Engineer: How does a helical minibinder grip a surface where exposed strand backbone and a few nonpolar side chains lie among charged ones? That is the problem at this site on the bacterial small ribosomal subunit protein uS4.

The target sequence is: MLLQLLESRLDNVIYRMGFGSTRAEARQLVSHKAVTVNGQVVNIPSYQVKAGDVVAVREKAKKQVRIQEALGLAAQIGFPGWVSVDTAKMEGIFKNMPDRSELSGDINEQLVVEFYSK

The starting binder, 90 residues long, is: SNELYRIMRIMRRTLREVIREEEDEEYVSMVRNMLRNLERFERRIRKGEEEGEDDGDESPASVARRSVGTMLRVMMEDKIMRRKFLRLAQ

A model of the two together, with the target as the first chain:
């Protein structure tokens, strides 16, 4: 519950979708009105994104090299399972987060179970 | 234009069917929010067409059309939604 609330902050969602290379950079994008939630600009980093919300980089902001570079790297690494990202459009949907194990830095759930079953 | 409205209608029916038939409360809650957002996007698209709104990249109608496209892509990635969508689109 608490971890889900923290991960659903707009600044964290922007980071997880690969639009900012660090959480600080993602927060700046939000504060500078570079992103929308369901088509409306939201500049509050702590805004709570709901599962099923469409999150996007504004057309004006898509030219920023820092966003392009961050997204290129994120596409190579892979995105978390609770976001679905269209890298060409720089848009995505925030989905339900699964249990806590996926939030712990993408730890494989089977590895976590095996560790605690020793 | 007519094709977009047909697609959105199938999307709405799909999301409603998922809400009615699935039992996972968190999944259903997400799908309810998707349906609310789709209805919001549709209203913006209709308003833009009725008022002759400029189709600039930042117009509410243009942003809504892109958002519908993104939602459809996600629906096609989801096994449950995709199966129902394709059946309803026949």
């Amino acid at each position: 519950m608490l971890l889900q609330l923290l991960e659903s902050r707009l600044d964290n969602v922007i980071y997880r979708m690969g639009f900012g290379s660090t959480r600080a950079e993602a927060r700046q994008l939000v504060s500078h009105k570079a992103v929308t939630v369901n088509g409306q600009v939201v500049n509050i980093p702590s805004y709570q994104v709901k599962a099923g919300d469409v999150v996007a980089v504004r057309e004006k902001a898509k030219k920023q090299v820092r966003i392009q570079e961050a997204l290129g790297l994120a596409a190579q690494i892979g995105f978390p399972g609770w976001v679905s990202v269209d890298t060409a459009k720089m848009e995505g949907i925030f989905k339900n987060m699964p249990d806590r194990s996926e939030l712990s830095g993408d730890i494989n759930e089977q590895l976590v179970v095996e560790f605690y079953s020793k | 234009s007519n094709e977009l409205y047909r697609i959105m209608r199938i999307m709405r029916r799909t999301l409603r069917e998922v809400i009615r038939e699935e039992e996972d409360e968190e999944y259903v809650s997400m799908v309810r929010n998707m349906l609310r957002n789709l209805e919001r996007f549709e209203r913006r698209i209709r308003k833009g067409e009725e008022e002759g709104e400029d189709d600039g990249d930042e117009s509410p109608a243009s942003v809504a059309r892109r958002s519908v496209g993104t939602m459809l892509r996600v629906m096609m990635e989801d096994k449950i939604m995709r199966r129902k969508f394709l059946r309803l689109a026949q």

Analyst: It lays helices 2 and 3, and the loop between them, against the target's strands and neighbouring residues. All the structures and binding outcomes we discuss are computed, not measured.

Engineer: Each variant is compared with the parent sequence, the best design up to that point. What does Arg40Leu do in binder helix 2, where the arginine only grazes target Asn38?

Analyst: It gives a better predicted binder and joins the parent sequence. Leucine also just grazes Asn38, so the contacts don't explain the gain.

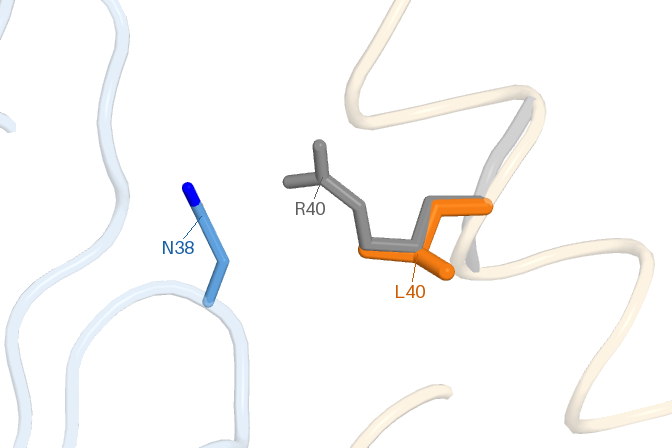
Arg40Leu beside target Asn38, with the old side chain gray, the new one orange and target residues blue. Each close-up shows one of several predicted models, with close polar atoms joined by dashes; the text counts only contacts that most of the models share.

Engineer: What about Gly56Asp, Asp57Glu and Arg73Met together? In the loop, Gly56 has no steady contact and Asp57 rests against target Glu59. In helix 3, Arg73 packs against target Asp86 and forms a salt bridge with it.

Analyst: The predicted effect is strongly negative, and the parent sequence stays. No reliable binding arrangement emerges, so there are no contacts to read, and the three replacements can't be separated.

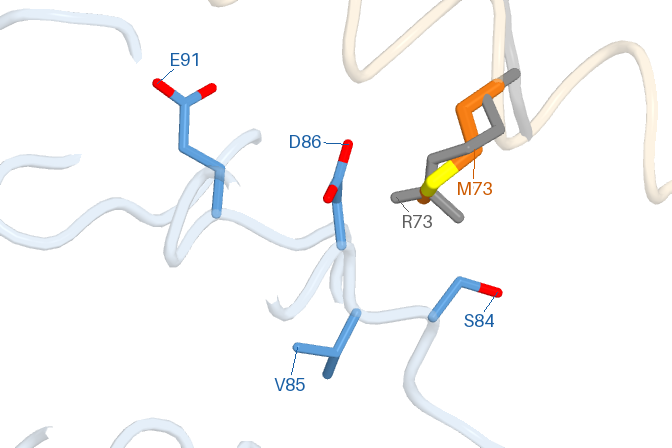
Arg73Met with target Ser84, Val85, Asp86 and Glu91.

Engineer: And Asp57Glu alone, lengthening that acid next to target Glu59?

Analyst: Predicted binding is essentially unchanged, so it isn't kept. The packing against Glu59 goes, while the two negative charges stay close, presumably leaving the repulsion unresolved.

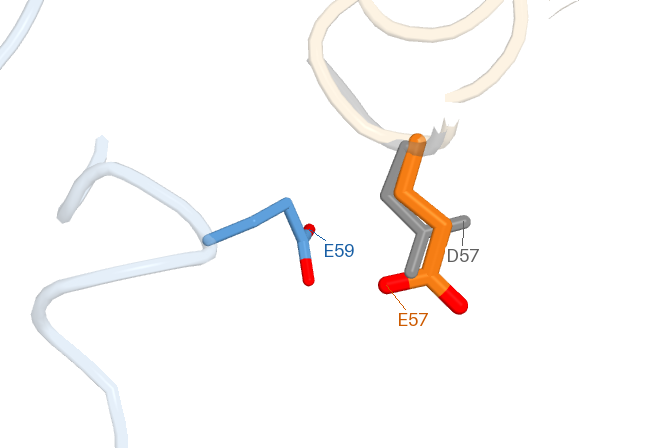
Asp57Glu beside target Glu59.

Engineer: Suppose Leu15Tyr accompanies Arg73Met. Leu15, in helix 1, has no steady target contact, and Arg73 has its bridge to Asp86.

Analyst: That variant is a much poorer predicted binder and is dropped. Tyr15 makes no steady contact, and Met73 touches Asp86 without a salt bridge. Binder Met34 and Met71 gain packing, but binder Asn37 loses its packing on target Asn38 and its hydrogen bond to Asp53. The lost polar contacts may matter, though neither replacement is isolated.

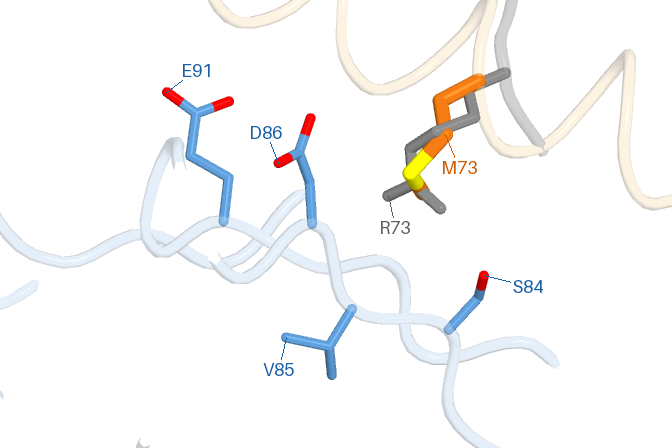
Arg73Met near target Ser84, Val85, Asp86 and Glu91.

Engineer: How about Glu26Ala with Asp57Glu? Glu26, in helix 2, hydrogen-bonds through its backbone to target Asn96, and Asp57 lies against Glu59.

Analyst: The predicted effect is positive, and both enter the parent sequence. Ala26 keeps the backbone bond, which needs no particular side chain, and Glu57 packs beside Glu59. Since Asp57Glu alone was neutral, Glu26Ala probably contributes, though no new contact shows how.

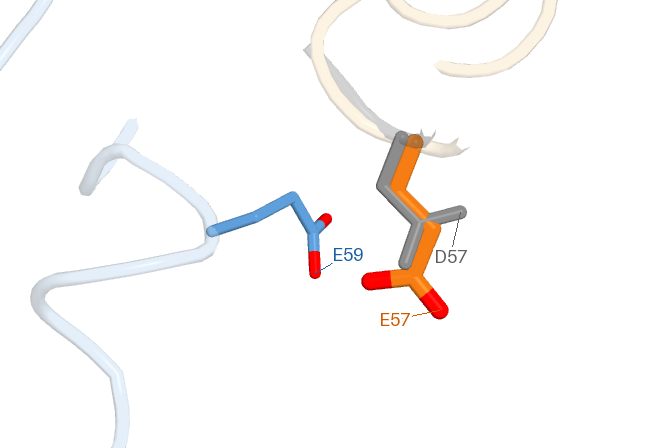
Asp57Glu next to target Glu59.

Engineer: What happens with Leu40Val and Phe41Tyr in helix 2? Leu40 brushes target Asn38, while Phe41 packs against Asn38 and Val54.

Analyst: Together they make a far poorer predicted binder, and neither stays. Val40 loses its touch. Tyr41 keeps the packing and adds a hydrogen bond to Asn38, and binder Val63 and Thr70 gain contacts, so the loss isn't evident at the interface. Valine's weaker preference for helices, or the cost of burying a hydroxyl, could be responsible.

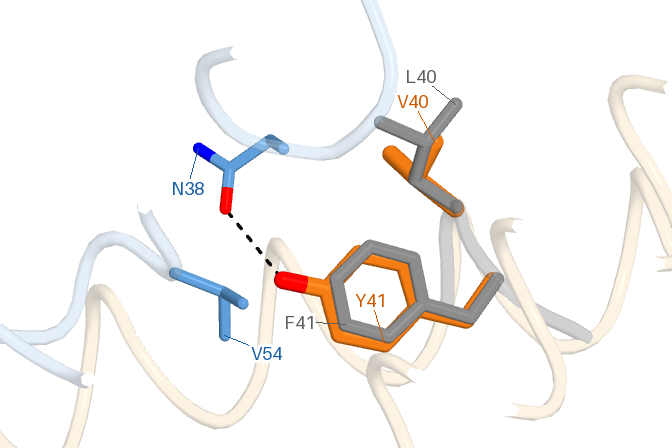
Phe41Tyr and Leu40Val with target Asn38 and Val54.

Engineer: Take Asn33Gln. This helix 2 asparagine packs against target Lys50 and hydrogen-bonds to Asp53 and the backbone of Ala51.

Analyst: The predicted effect is large and negative, so Asn33 remains. Glutamine lies against Lys50, Ala51 and Gly52 but makes neither hydrogen bond, and binder Thr70 loses touch with target Ile93. The extra methylene probably carries the amide past its partners.

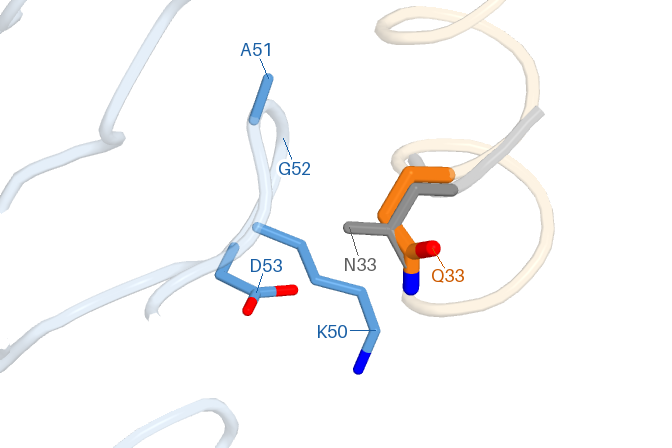
Asn33Gln with target Lys50, Ala51, Gly52 and Asp53.

Engineer: Does Ser62Ala matter? Ser62, in helix 3, has no steady target contact.

Analyst: The predicted effect is neutral, and serine stays. Alanine makes no steady contact either. Thr70 again loses its packing on Ile93, which suggests that contact alone counts for little.

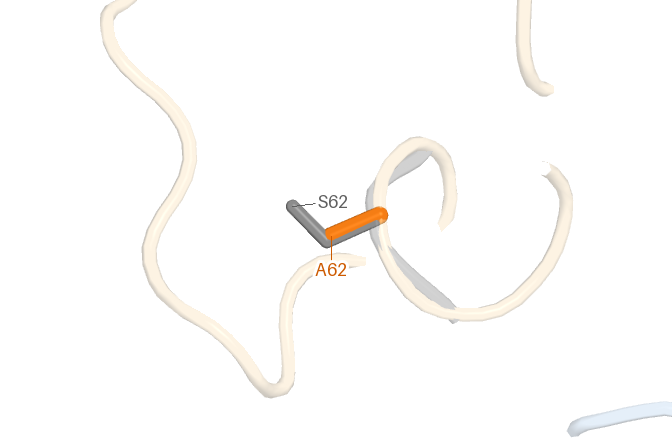
Ser62Ala, with no target residue close enough to draw.

Engineer: Consider Arg12Lys, Met71Gln and Arg73Met. Arg12, in helix 1, makes no steady contact. In helix 3, Met71 packs against target Ile93 and Arg73 pairs with Asp86.

Analyst: This is a poorer predicted binder and is set aside. Lys12 stays clear of the target, Gln71 still meets Ile93, and Met73 lies against Ser84 and Asp86 without the bridge. Binder Asn37 stops packing on Asn38. A polar amide may suit Ile93 less well than methionine does, but the blame can't be assigned.

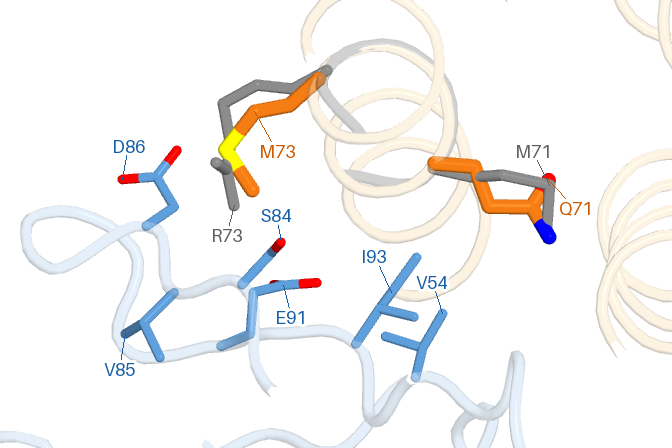
Arg73Met and Met71Gln with target Val54, Ser84, Asp86 and Ile93.

Engineer: What of Glu57Tyr with Glu77Thr? Glu57 sits against the like-charged target Glu59, and Glu77, in helix 3, hydrogen-bonds to target Ser84.

Analyst: The predicted effect is sharply negative, so both glutamates stay. Tyr57 packs against Glu59 without the repulsion, but binder Arg66 loses its packing and salt bridge there. Thr77 hardly reaches Ser84, and binder Arg73 is now near the like-charged target Lys89. Those costs may outweigh any relief at 57.

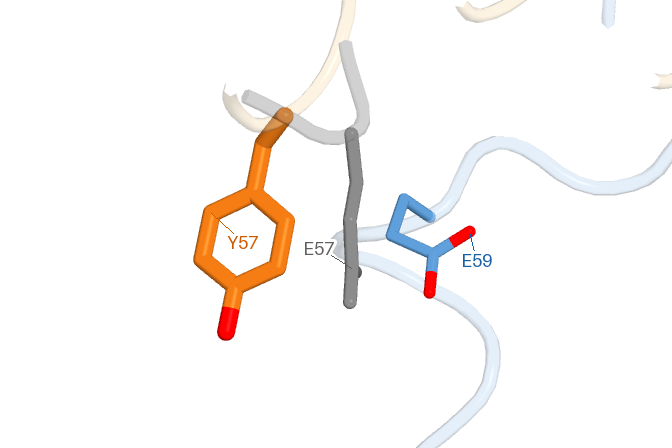
Glu57Tyr beside target Glu59.

Engineer: And Ser67Ile with Glu77Gln? Ser67, in helix 3, lightly touches target Val54 and Glu91, while Glu77 has its bond to Ser84.

Analyst: The pair yields a much poorer predicted binder and isn't kept. Gln77 retains the bond, though Arg73 again nears Lys89. Ile67 packs against Asn38 and Val54, while binder Asn37 and Phe41 lose their respective packing on those same residues, and Glu57 loses its packing on Glu59. The branched isoleucine may crowd its neighbours, but the lost charge at 77 could also matter.

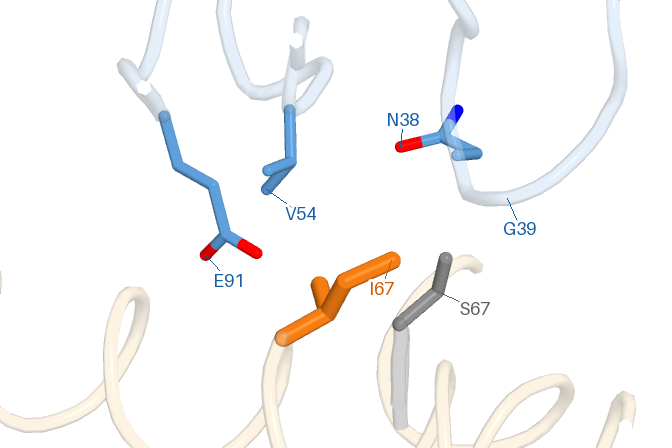
Ser67Ile with target Asn38, Gly39, Val54 and Glu91.

Engineer: What about Lys84Arg in binder helix 4, where the lysine has no steady target contact?

Analyst: It is neither a better nor a poorer predicted binder, and lysine stays. Arginine keeps the charge and likewise makes no steady contact, so there is presumably little for the target to notice.

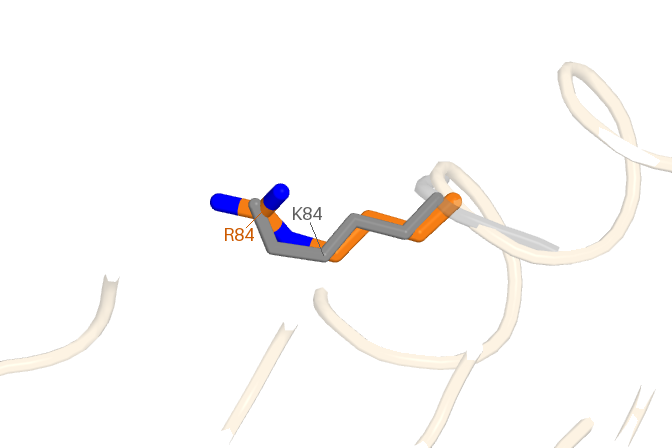
Lys84Arg, with no target residue near enough to show.

Engineer: Now combine Leu15Tyr, Ser67Asn and Arg73Met. Leu15 is off the interface, Ser67 skims Val54 and Glu91, and Arg73 bridges to Asp86.

Analyst: This variant is a better predicted binder, and all three join the parent sequence. Asn67 packs against Val54 and hydrogen-bonds to Glu91 through both backbone and side chain. Met73 lies against Ser84 and Asp86, and Tyr15 has no steady contact. Binder Thr70 and Met71 gain packing on Glu91 and Val54 respectively, while Arg66 loses its bridge to Glu91 and Asn37 its packing on Asn38.

Leu15Tyr and Arg73Met fared badly without Asn67, so the asparagine is the likeliest source of the gain, although the parent sequence then also differed at 26 and 57. Evidently the bridge to Asp86 can be dispensable.

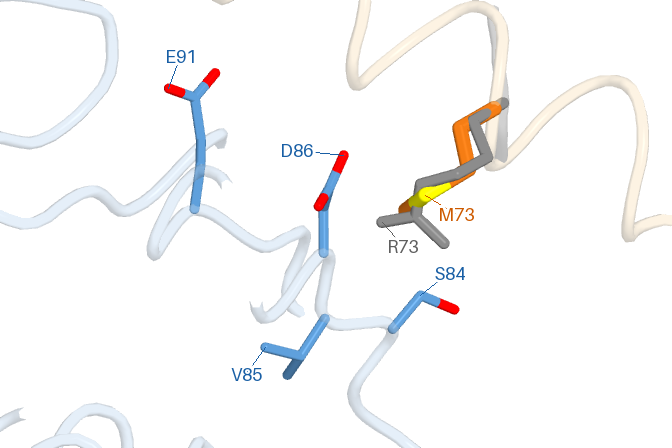
Arg73Met alongside target Ser84, Val85, Asp86 and Glu91.

Engineer: How do Phe41Thr, Val63Thr and Gly69Ser fare? Phe41 covers target Asn38 and Val54. In helix 3, Val63 just touches target Gly39, and Gly69 just touches Lys89.

Analyst: The predicted effect is heavily negative, and none is kept. The complex has no dependable modelled arrangement. Losing the aromatic ring over Val54 is a plausible cause, but the other two replacements may share in it.

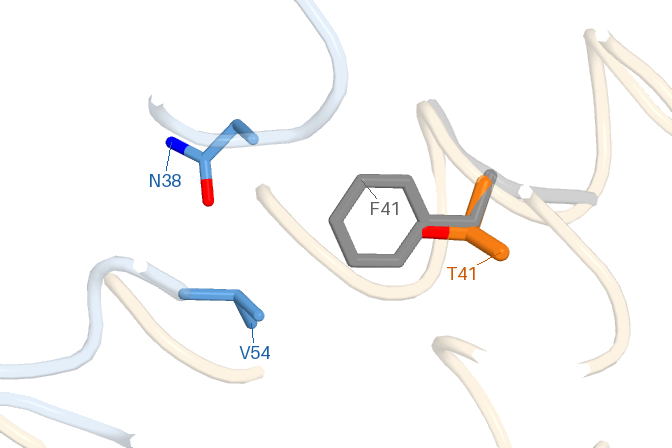
Phe41Thr with target Asn38 and Val54, the variant laid onto the parent sequence's pose.

Engineer: What does Thr70Val do? Thr70, in helix 3, hydrogen-bonds to target Glu91 and packs against Glu91, Gly92 and Ile93.

Analyst: Predicted binding holds about level, so threonine stays. Valine, similar in shape but without the hydroxyl, keeps the packing and adds Val54. Its position's hydrogen bond to Glu91 disappears, as does the side-chain bond from Asn67, while Arg66 regains its bridge to Glu91. The gains and losses seem to cancel.

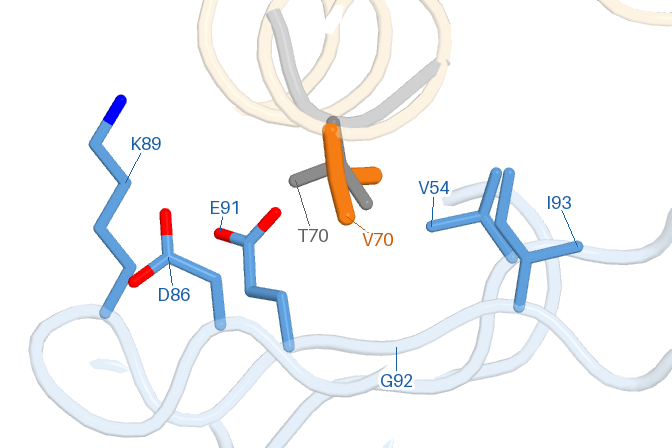
Thr70Val with target Val54, Glu91, Gly92 and Ile93.

Engineer: And Asn67Asp, where the asparagine packs against Val54 and hydrogen-bonds to Glu91?

Analyst: It is a far poorer predicted binder, so Asn67 stays. Aspartate still meets Val54 but loses the bonds to Glu91. With almost the same shape, it exchanges a hydrogen-bond donor for a negative charge beside another acid, and repulsion is the likely cost.

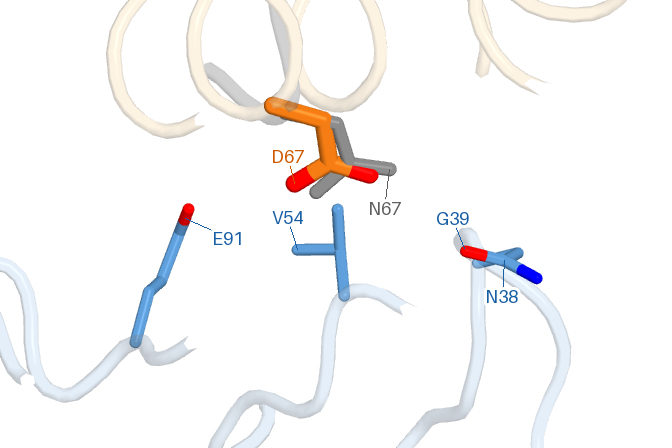
Asn67Asp with target Asn38, Gly39, Val54 and Glu91.

Engineer: What about Glu58Ala in the loop? Binder Glu58 forms a salt bridge with target Arg58, packs against Glu59 and Lys60, and hydrogen-bonds to the Lys60 backbone.

Analyst: The predicted effect is negative, and glutamate is retained. Alanine keeps only a faint touch on Glu59, probably lacking both the reach and the charge to anchor the loop.

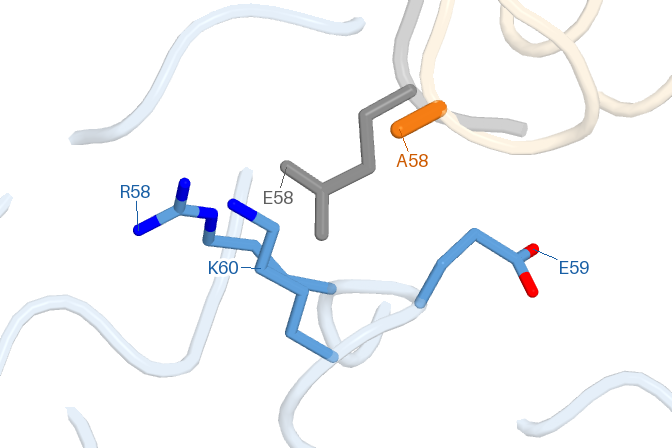
Glu58Ala with target Arg58, Glu59 and Lys60.

Engineer: Which design comes out best overall?

Analyst: The one carrying Leu15Tyr, Glu26Ala, Arg40Leu, Asp57Glu, Ser67Asn and Arg73Met. It is a far better predicted binder than the start, with a confidently modelled interface.

Its sequence is: SNELYRIMRIMRRTYREVIREEEDEAYVSMVRNMLRNLELFERRIRKGEEEGEDDGEESPASVARRNVGTMLMVMMEDKIMRRKFLRLAQ

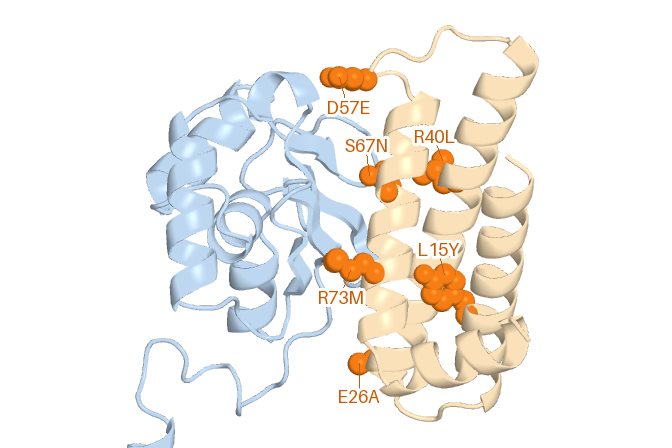
The whole final complex, with the target pale blue, the binder pale orange and side chains that differ from the start as orange spheres.

Engineer: So what does this target want from a binder?

Analyst: The predictions favor short, neutral amides along its strands: binder Asn33 for target Ala51 and Asp53, and Asn67 for Glu91. They also favor an acid at binder 58, facing target Arg58. Single replacements support all three.

With less direct support, they favor nonpolar cover for target Val54 and Ile93 from binder Phe41, Met71 and Val74, plus Asn37 bonding to target Asn38 and Asp53, and Glu77 reaching Ser84. Binder 70 accepts threonine or valine, leucine is preferred to arginine at 40, and alanine suffices at 26. Methionine at 73 is favored only in the variant that also has Asn67.

The predictions argue against a longer amide at 33, a negative charge at 67 and trimming 58 to alanine. They also counsel caution in altering Phe41 or Glu77, or putting isoleucine at 67, although those replacements appear only in combinations.